Client: A tryptophan stands out at this site, on a strand amid other aromatic residues and prolines. It belongs to our target, an MD-2-related lipid-recognition domain-containing protein from rosids.

Target sequence: MSRFFLAISCFLCISTIVRATDIKYCNDNAQYQVKVQGVDISPYPIARGEQVTFSLASNTDNVISKGKLVIEVSYFGWHIHSETHDLCDETNCPVAIGDFSVAHSQVMPGYTPPGPYSLKMKMLDGHKELTCIKFSFDIGFGSSVADM

Starting minibinder, 93 residues: SEEAAKEFLRNIVRIQARNARGDEELRERVLRTGDALIENPTLENAREFREALLALREHVQRPEMEKERPLAERFLATMFRYLEEVREVLERQ

How do they meet?

Consultant: All structures and outcomes here are computed, with nothing measured in an assay. Binder helix 1 lies against the target's Trp78, Ile80, Tyr111 and Pro113. Helix 4 runs from the target's Phe76 past Pro114 and Phe141 to Arg48.

Client: The first trial changes leucine 9 to tryptophan, arginine 18 to isoleucine and tyrosine 82 to methionine. In helix 1, Leu9 touches target Tyr111 and Pro113, and Arg18 grazes Trp78. In helix 4, Tyr82 hydrogen-bonds to the target's Tyr111 backbone and rests on Pro113 and Pro114. Would these substitutions strengthen the grip?

Consultant: No, the predicted grip is far weaker, and no reliable pose emerges. Losing Tyr82's ring and hydroxyl may matter, but the three effects cannot be separated.

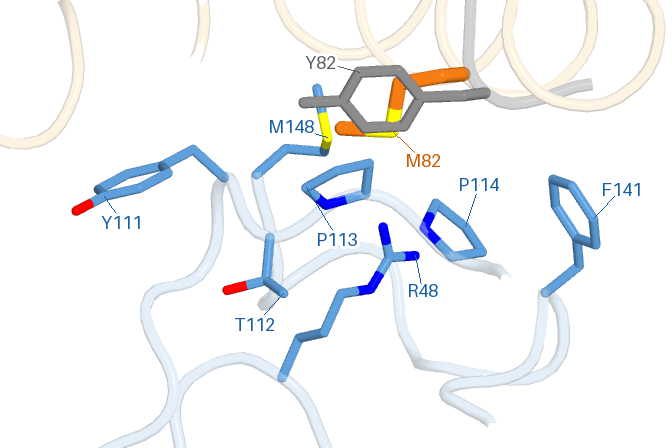
Tyrosine 82 to methionine, with the old side chain gray, the new one orange, and target residues including Tyr111, Pro113 and Pro114 blue. Throughout, dashed lines are the polar contacts of just the one model drawn; a bond that most other predictions lack is treated as absent in the text.

Client: What is expected from isoleucine 15 to alanine? This helix 1 residue leans on target Trp78.

Consultant: Binding is predicted to improve, making this the incumbent, the design that further substitutions build on. Ala15 still touches Trp78, although binder Pro41 leaves target Met148. A small side chain may let the bulky indole settle against the helix.

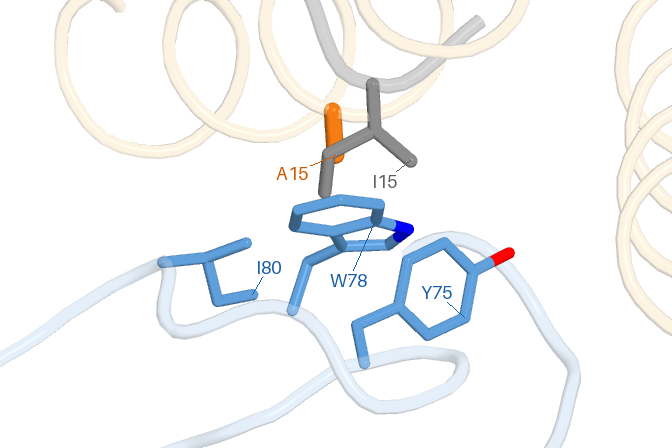
Isoleucine 15 to alanine, beside target Tyr75, Trp78 and Ile80.

Client: Take alanine 15 to tyrosine, phenylalanine 75 to tyrosine and glutamate 85 to asparagine. Ala15 meets target Trp78. In helix 4, Phe75 contacts target Tyr75 and Phe76, while Glu85 forms a salt bridge with target Arg48 and touches Val145. Which binds more strongly, variant or incumbent?

Consultant: The incumbent, by a wide predicted margin. The variant cannot be placed with confidence. Crowding Trp78, burying a hydroxyl and losing the charge pair are all possible causes.

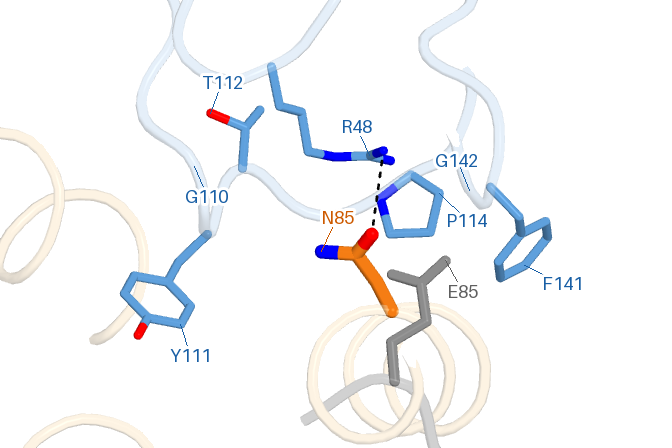
Glutamate 85 to asparagine, near target Arg48, Phe141 and Gly142.

Client: Does valine 86 to isoleucine, where helix 4 touches target Met148, impair binding?

Consultant: No, predicted binding is about the same, and the incumbent stays. Ile86 has no lasting contact. Binder Met79 gains target Tyr75, while binder Thr78 and Val89 lose Pro114 and Val145 respectively. The Met148 contact seems dispensable.

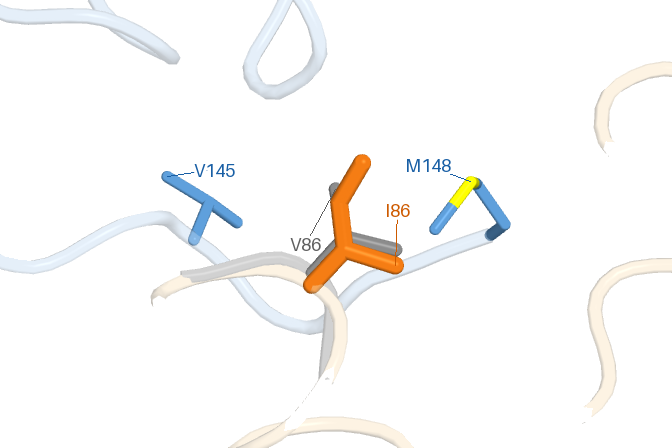
Valine 86 to isoleucine, with target Val145 and Met148.

Client: Next come arginine 81 to leucine and tyrosine 82 to leucine. Arg81 lies against target Phe141, and Tyr82 holds Tyr111, Pro113 and Pro114. Is this a poorer binder?

Consultant: Yes, it is predicted to be far poorer. Leu81 keeps Phe141, but Leu82 only brushes the prolines and cannot make the hydrogen bond. Binder Phe8 gains target Tyr111 and Pro113, yet other contacts go, including the salt bridge to Arg48. The pair may unseat helix 4.

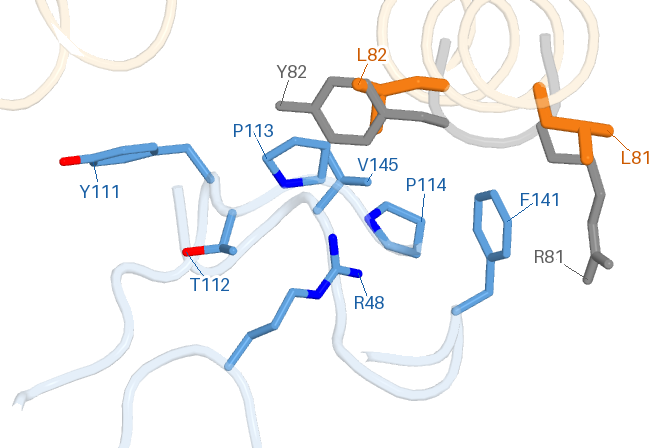
Arginine 81 to leucine and tyrosine 82 to leucine, near target Tyr111, Pro113, Pro114 and Phe141.

Client: Would arginine 74 to histidine, tyrosine 82 to aspartate and valine 86 to leucine tighten the grip? These helix 4 residues touch the target at Phe76, the Tyr111 loop and Met148 respectively.

Consultant: No, the modelled grip weakens greatly, with no dependable pose. A carboxylate probably suits the loop's nonpolar prolines poorly, though the other substitutions may contribute.

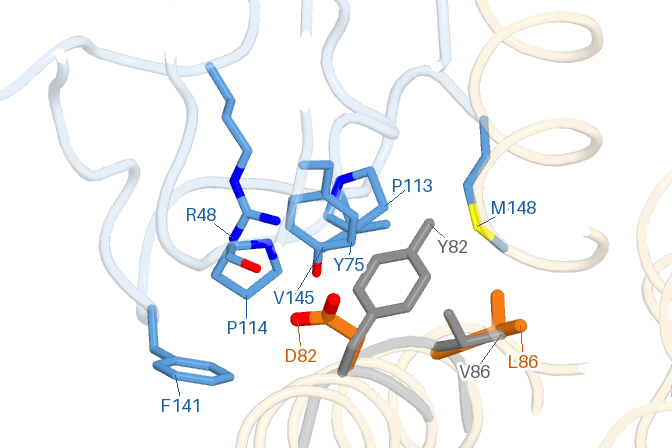
Tyrosine 82 to aspartate and valine 86 to leucine, laid onto the earlier design's pose near target Pro113, Pro114 and Met148.

Client: What is the forecast for threonine 33 to serine with arginine 74 to tyrosine? Thr33, in helix 2, has no regular target contact, and Arg74 meets target Phe76.

Consultant: Improved binding is expected, and both enter the incumbent. Ser33 still has no partner, while Tyr74 spans target Phe76 and Pro116. Binder Phe8 and Met79 gain target Tyr111 and Tyr75, and Thr78 loses Pro114. An aromatic ring fitting against two target rings is the likelier explanation, although it is not tested alone.

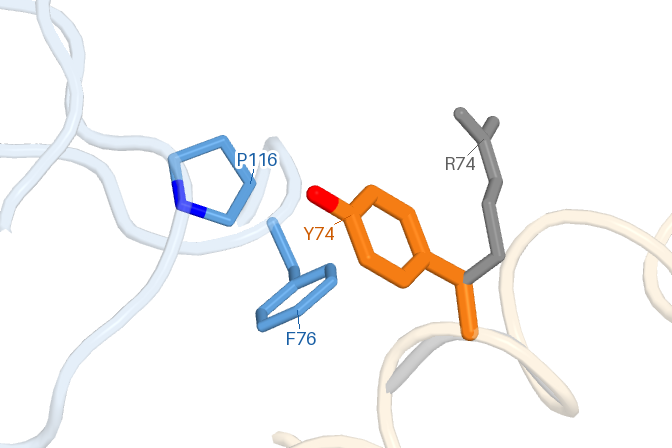
Arginine 74 to tyrosine, beside target Phe76 and Pro116.

Client: In helix 1, consider alanine 5 to leucine, leucine 9 to methionine and isoleucine 12 to valine. Ala5 touches target Tyr111; Leu9, target Tyr111 and Pro113; and Ile12, target Tyr75, Ile80 and Pro113. How does this rank against the incumbent?

Consultant: The incumbent is predicted to bind more strongly. Leu5 keeps Tyr111, but Met9 loses it and Val12 loses Pro113. Together they may fit that loop less closely.

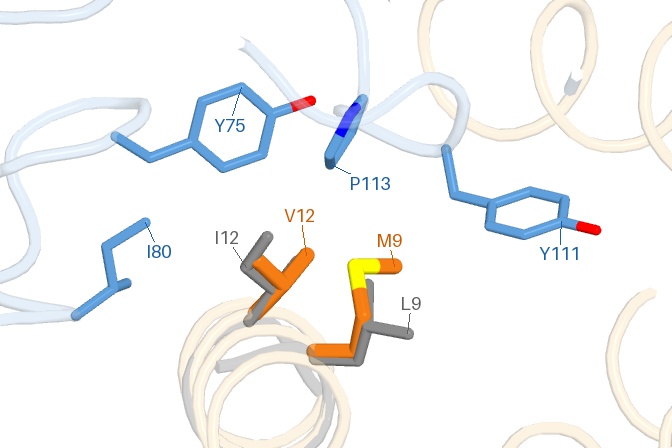
Leucine 9 to methionine and isoleucine 12 to valine, with target Tyr75, Ile80, Tyr111 and Pro113.

Client: Does isoleucine 12 to valine impair binding when paired with phenylalanine 8 to isoleucine? Phe8, a helical turn from Ile12, contacts target Ile80, His81 and Tyr111.

Consultant: No, computed binding holds level, and the incumbent stands. Ile8 keeps only His81, and Val12 again loses target Pro113. That hints that the previous setback involves binder position 5 or 9.

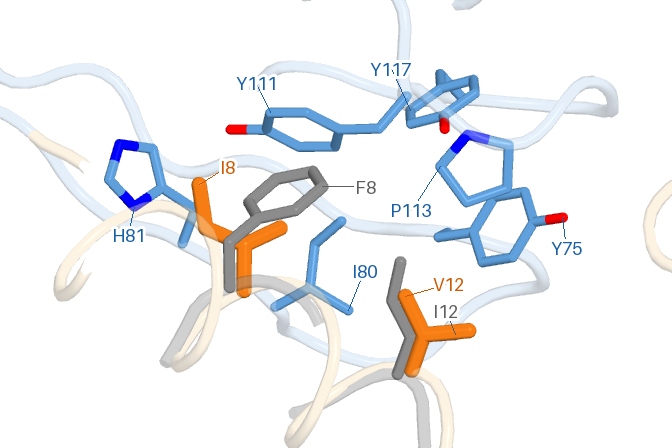
Phenylalanine 8 to isoleucine and isoleucine 12 to valine, near target Ile80, His81, Tyr111 and Pro113.

Client: Does valine 89 to alanine make a poorer binder? Val89, late in helix 4, currently has no stable target contact.

Consultant: No, an equivalent one in the predictions, so it is not adopted. Ala89 just skims target Val145 and Met148, suggesting a peripheral position.

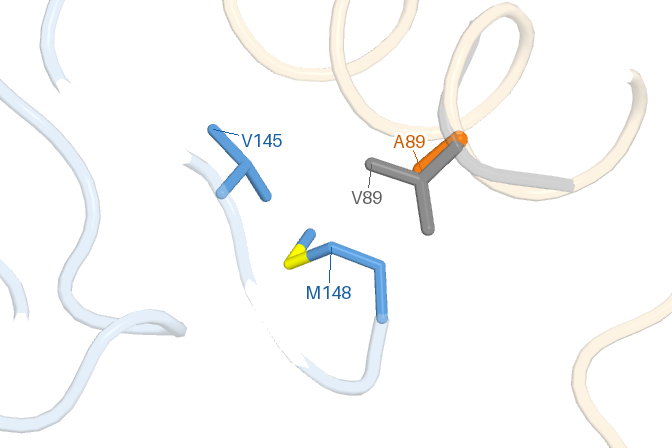
Valine 89 to alanine, with target Val145 and Met148.

Client: Would phenylalanine 8 to asparagine strengthen the hold, replacing the ring against target Ile80, His81 and Tyr111?

Consultant: No, the predicted hold weakens. Asn8 contacts only His81, adding a hydrogen bond to it. Isoleucine sheds the same neighbours without apparent cost, so the trouble may be polarity: one bond may not repay taking an amide out of water.

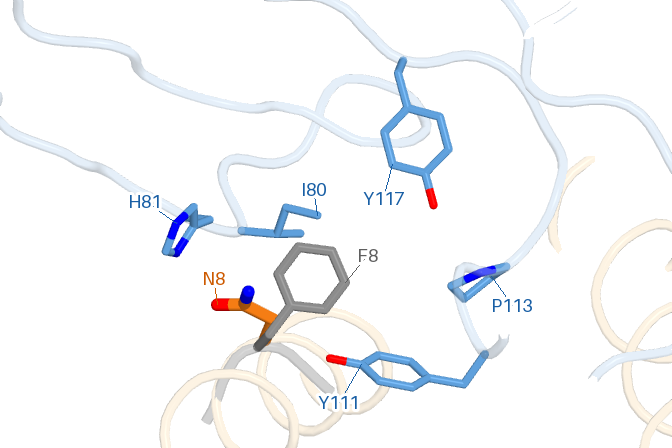
Phenylalanine 8 to asparagine, near target Ile80, His81 and Tyr111.

Client: What should we expect from alanine 15 to glutamate, facing target Trp78?

Consultant: Predicted binding falls below the incumbent's. Glu15 still meets Trp78, and binder Arg18 loses that ring, though helix 4 picks up contacts. Since alanine also beats isoleucine, small size probably matters here, and charge may add a penalty.

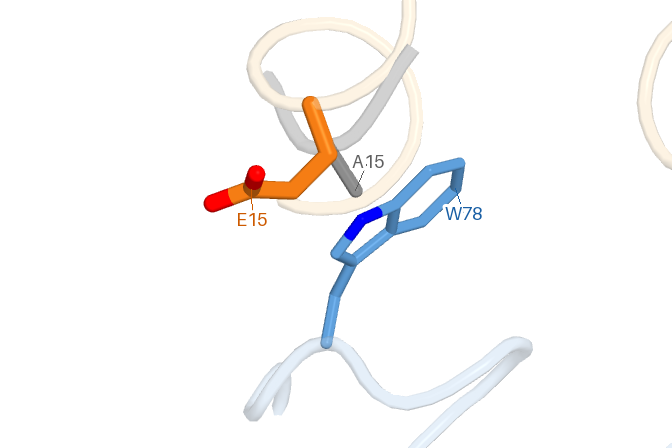
Alanine 15 to glutamate, beside target Trp78.

Client: Rank phenylalanine 8 to isoleucine, arginine 18 to glutamine and glutamate 85 to arginine against the incumbent. Phe8 touches target Ile80, His81 and Tyr111; Arg18 touches target Trp78; and Glu85 pairs with target Arg48 while contacting Phe141.

Consultant: The incumbent is predicted to be much stronger, and the variant has no trustworthy pose. With Ile8 tolerated earlier, I suspect repulsion between Arg85 and target Arg48, without excluding Gln18.

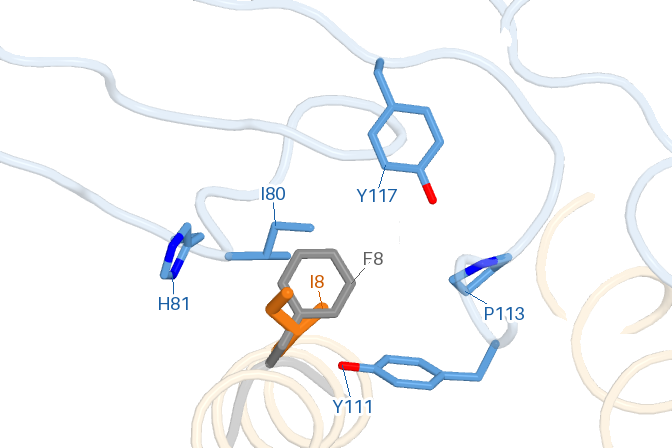
Phenylalanine 8 to isoleucine, with target Ile80, His81 and Tyr111.

Client: Do phenylalanine 75 to tyrosine and tyrosine 82 to leucine impair binding? Binder Phe75 sits against target Tyr75 and Phe76, and Tyr82 bonds to the target's Tyr111 loop.

Consultant: Yes, severely in the predictions, leaving no convincing pose. Leucine lacks the hydroxyl for that bond, while a new hydroxyl at binder position 75 may disturb the aromatic packing. Either could be responsible.

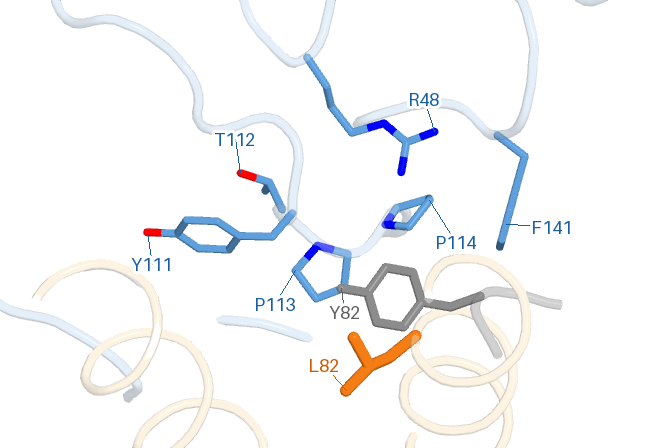
Tyrosine 82 to leucine, laid onto the earlier design's pose near target Tyr111, Pro113 and Pro114.

Client: Is the binder poorer with phenylalanine 75 to tryptophan and arginine 81 to lysine? Phe75 touches target Tyr75 and Phe76, and Arg81 touches target Phe141.

Consultant: Yes, much poorer as modelled. Both replacements keep those partners, and binder Thr78 regains target Pro114, so the contacts do not explain the drop.

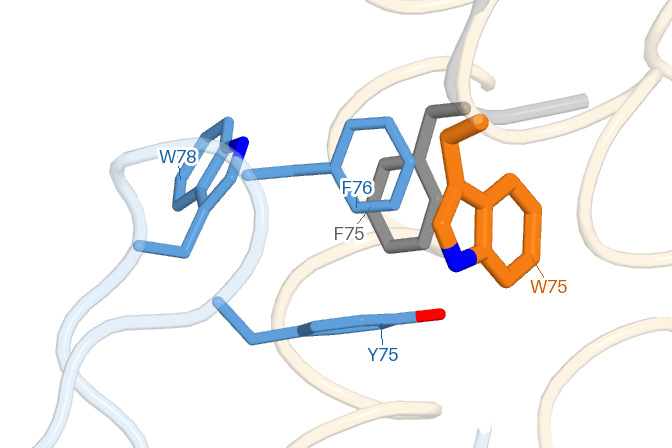
Phenylalanine 75 to tryptophan, among target Tyr75, Phe76 and Trp78.

Client: Would glutamine 16 to glycine and asparagine 19 to leucine in helix 1, plus valine 89 to alanine, strengthen the grip? None of the old residues touches the target consistently.

Consultant: Yes, predicted binding strengthens, and all three join the incumbent. Leu19 lies against target Trp78, Gly16 grazes it, and Ala89 meets target Val145. Binder Phe75 also reaches Trp78 as Arg18 leaves it; Thr78 gains target Pro114, and Phe8 loses target Tyr111. Ala89 alone is neutral, so nonpolar cover for the indole is a plausible cause, though positions 16 and 19 cannot be separated.

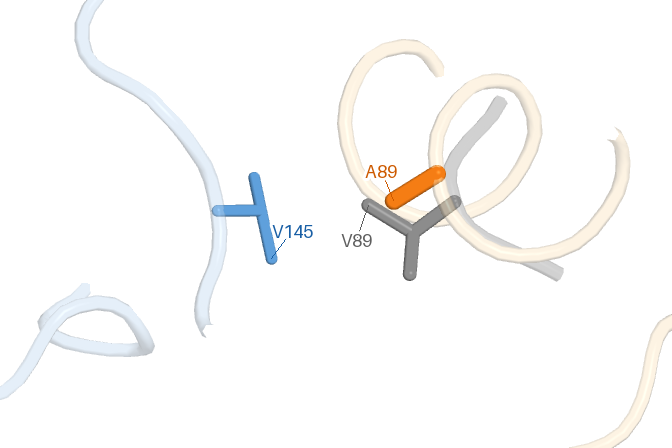
Valine 89 to alanine, beside target Val145.

Client: What is the outlook for asparagine 11 to aspartate with glutamate 85 to lysine? Asn11, in helix 1, hydrogen-bonds to the target's Ile80 backbone. Glu85 pairs with target Arg48, bonds to the Gly142 backbone and touches Phe141 and Val145.

Consultant: Binding is expected to be greatly impaired. Asp11 touches Ile80 without the hydrogen bond, and Lys85 merely brushes Phe141 and Val145. Aspartate lacks the amide's donor group and lysine would repel Arg48, so both may contribute.

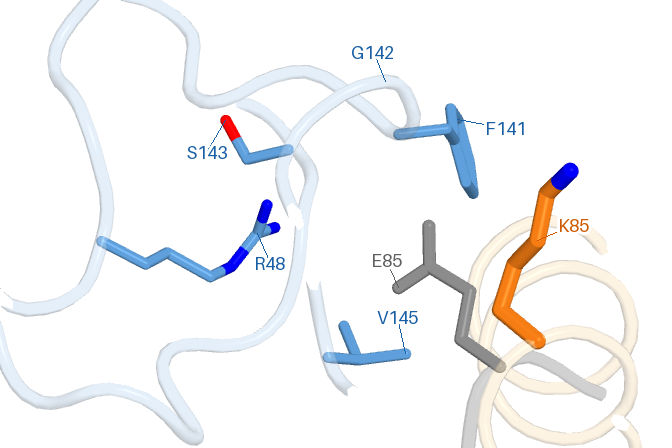
Glutamate 85 to lysine, near target Arg48, Phe141, Gly142 and Val145.

Client: Which design comes out best overall?

Consultant: The one carrying isoleucine 15 to alanine, glutamine 16 to glycine, asparagine 19 to leucine, threonine 33 to serine, arginine 74 to tyrosine and valine 89 to alanine. It is predicted to bind far better than the start, with a confidently modelled interface.

Final sequence: SEEAAKEFLRNIVRAGARLARGDEELRERVLRSGDALIENPTLENAREFREALLALREHVQRPEMEKERPLAEYFLATMFRYLEEVREALERQ

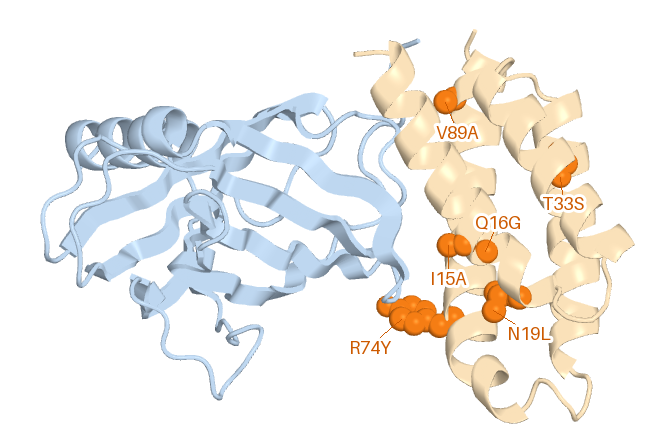
The final complex, with the target pale blue, the binder pale orange and side chains that differ from the start as orange spheres.

Client: So what does this target want from a binder?

Consultant: The predictions favor close nonpolar packing around its rings. For target Trp78, that means a small alanine at binder position 15 and probably leucine at 19. For target Tyr75, Phe76 and Pro116, it means the binder's aromatic pair, Tyr74 and Phe75. Binder positions 5, 8, 9 and 12 appear to suit nonpolar side chains, with some freedom of size at 8 and 12, while 86 and 89 tolerate modest changes.

They also favor keeping three polar links: binder Tyr82 to the target's Tyr111 backbone, Glu85 to target Arg48, and Asn11 to the target's Ile80 backbone. Every variant replacing one of these, or binder Phe75, fares far worse, although always with other substitutions present. On this evidence, avoid bulk or charge at binder position 15, a small polar residue at 8, a larger ring at 75, loss of tyrosine at 82 and loss of the negative charge at 85.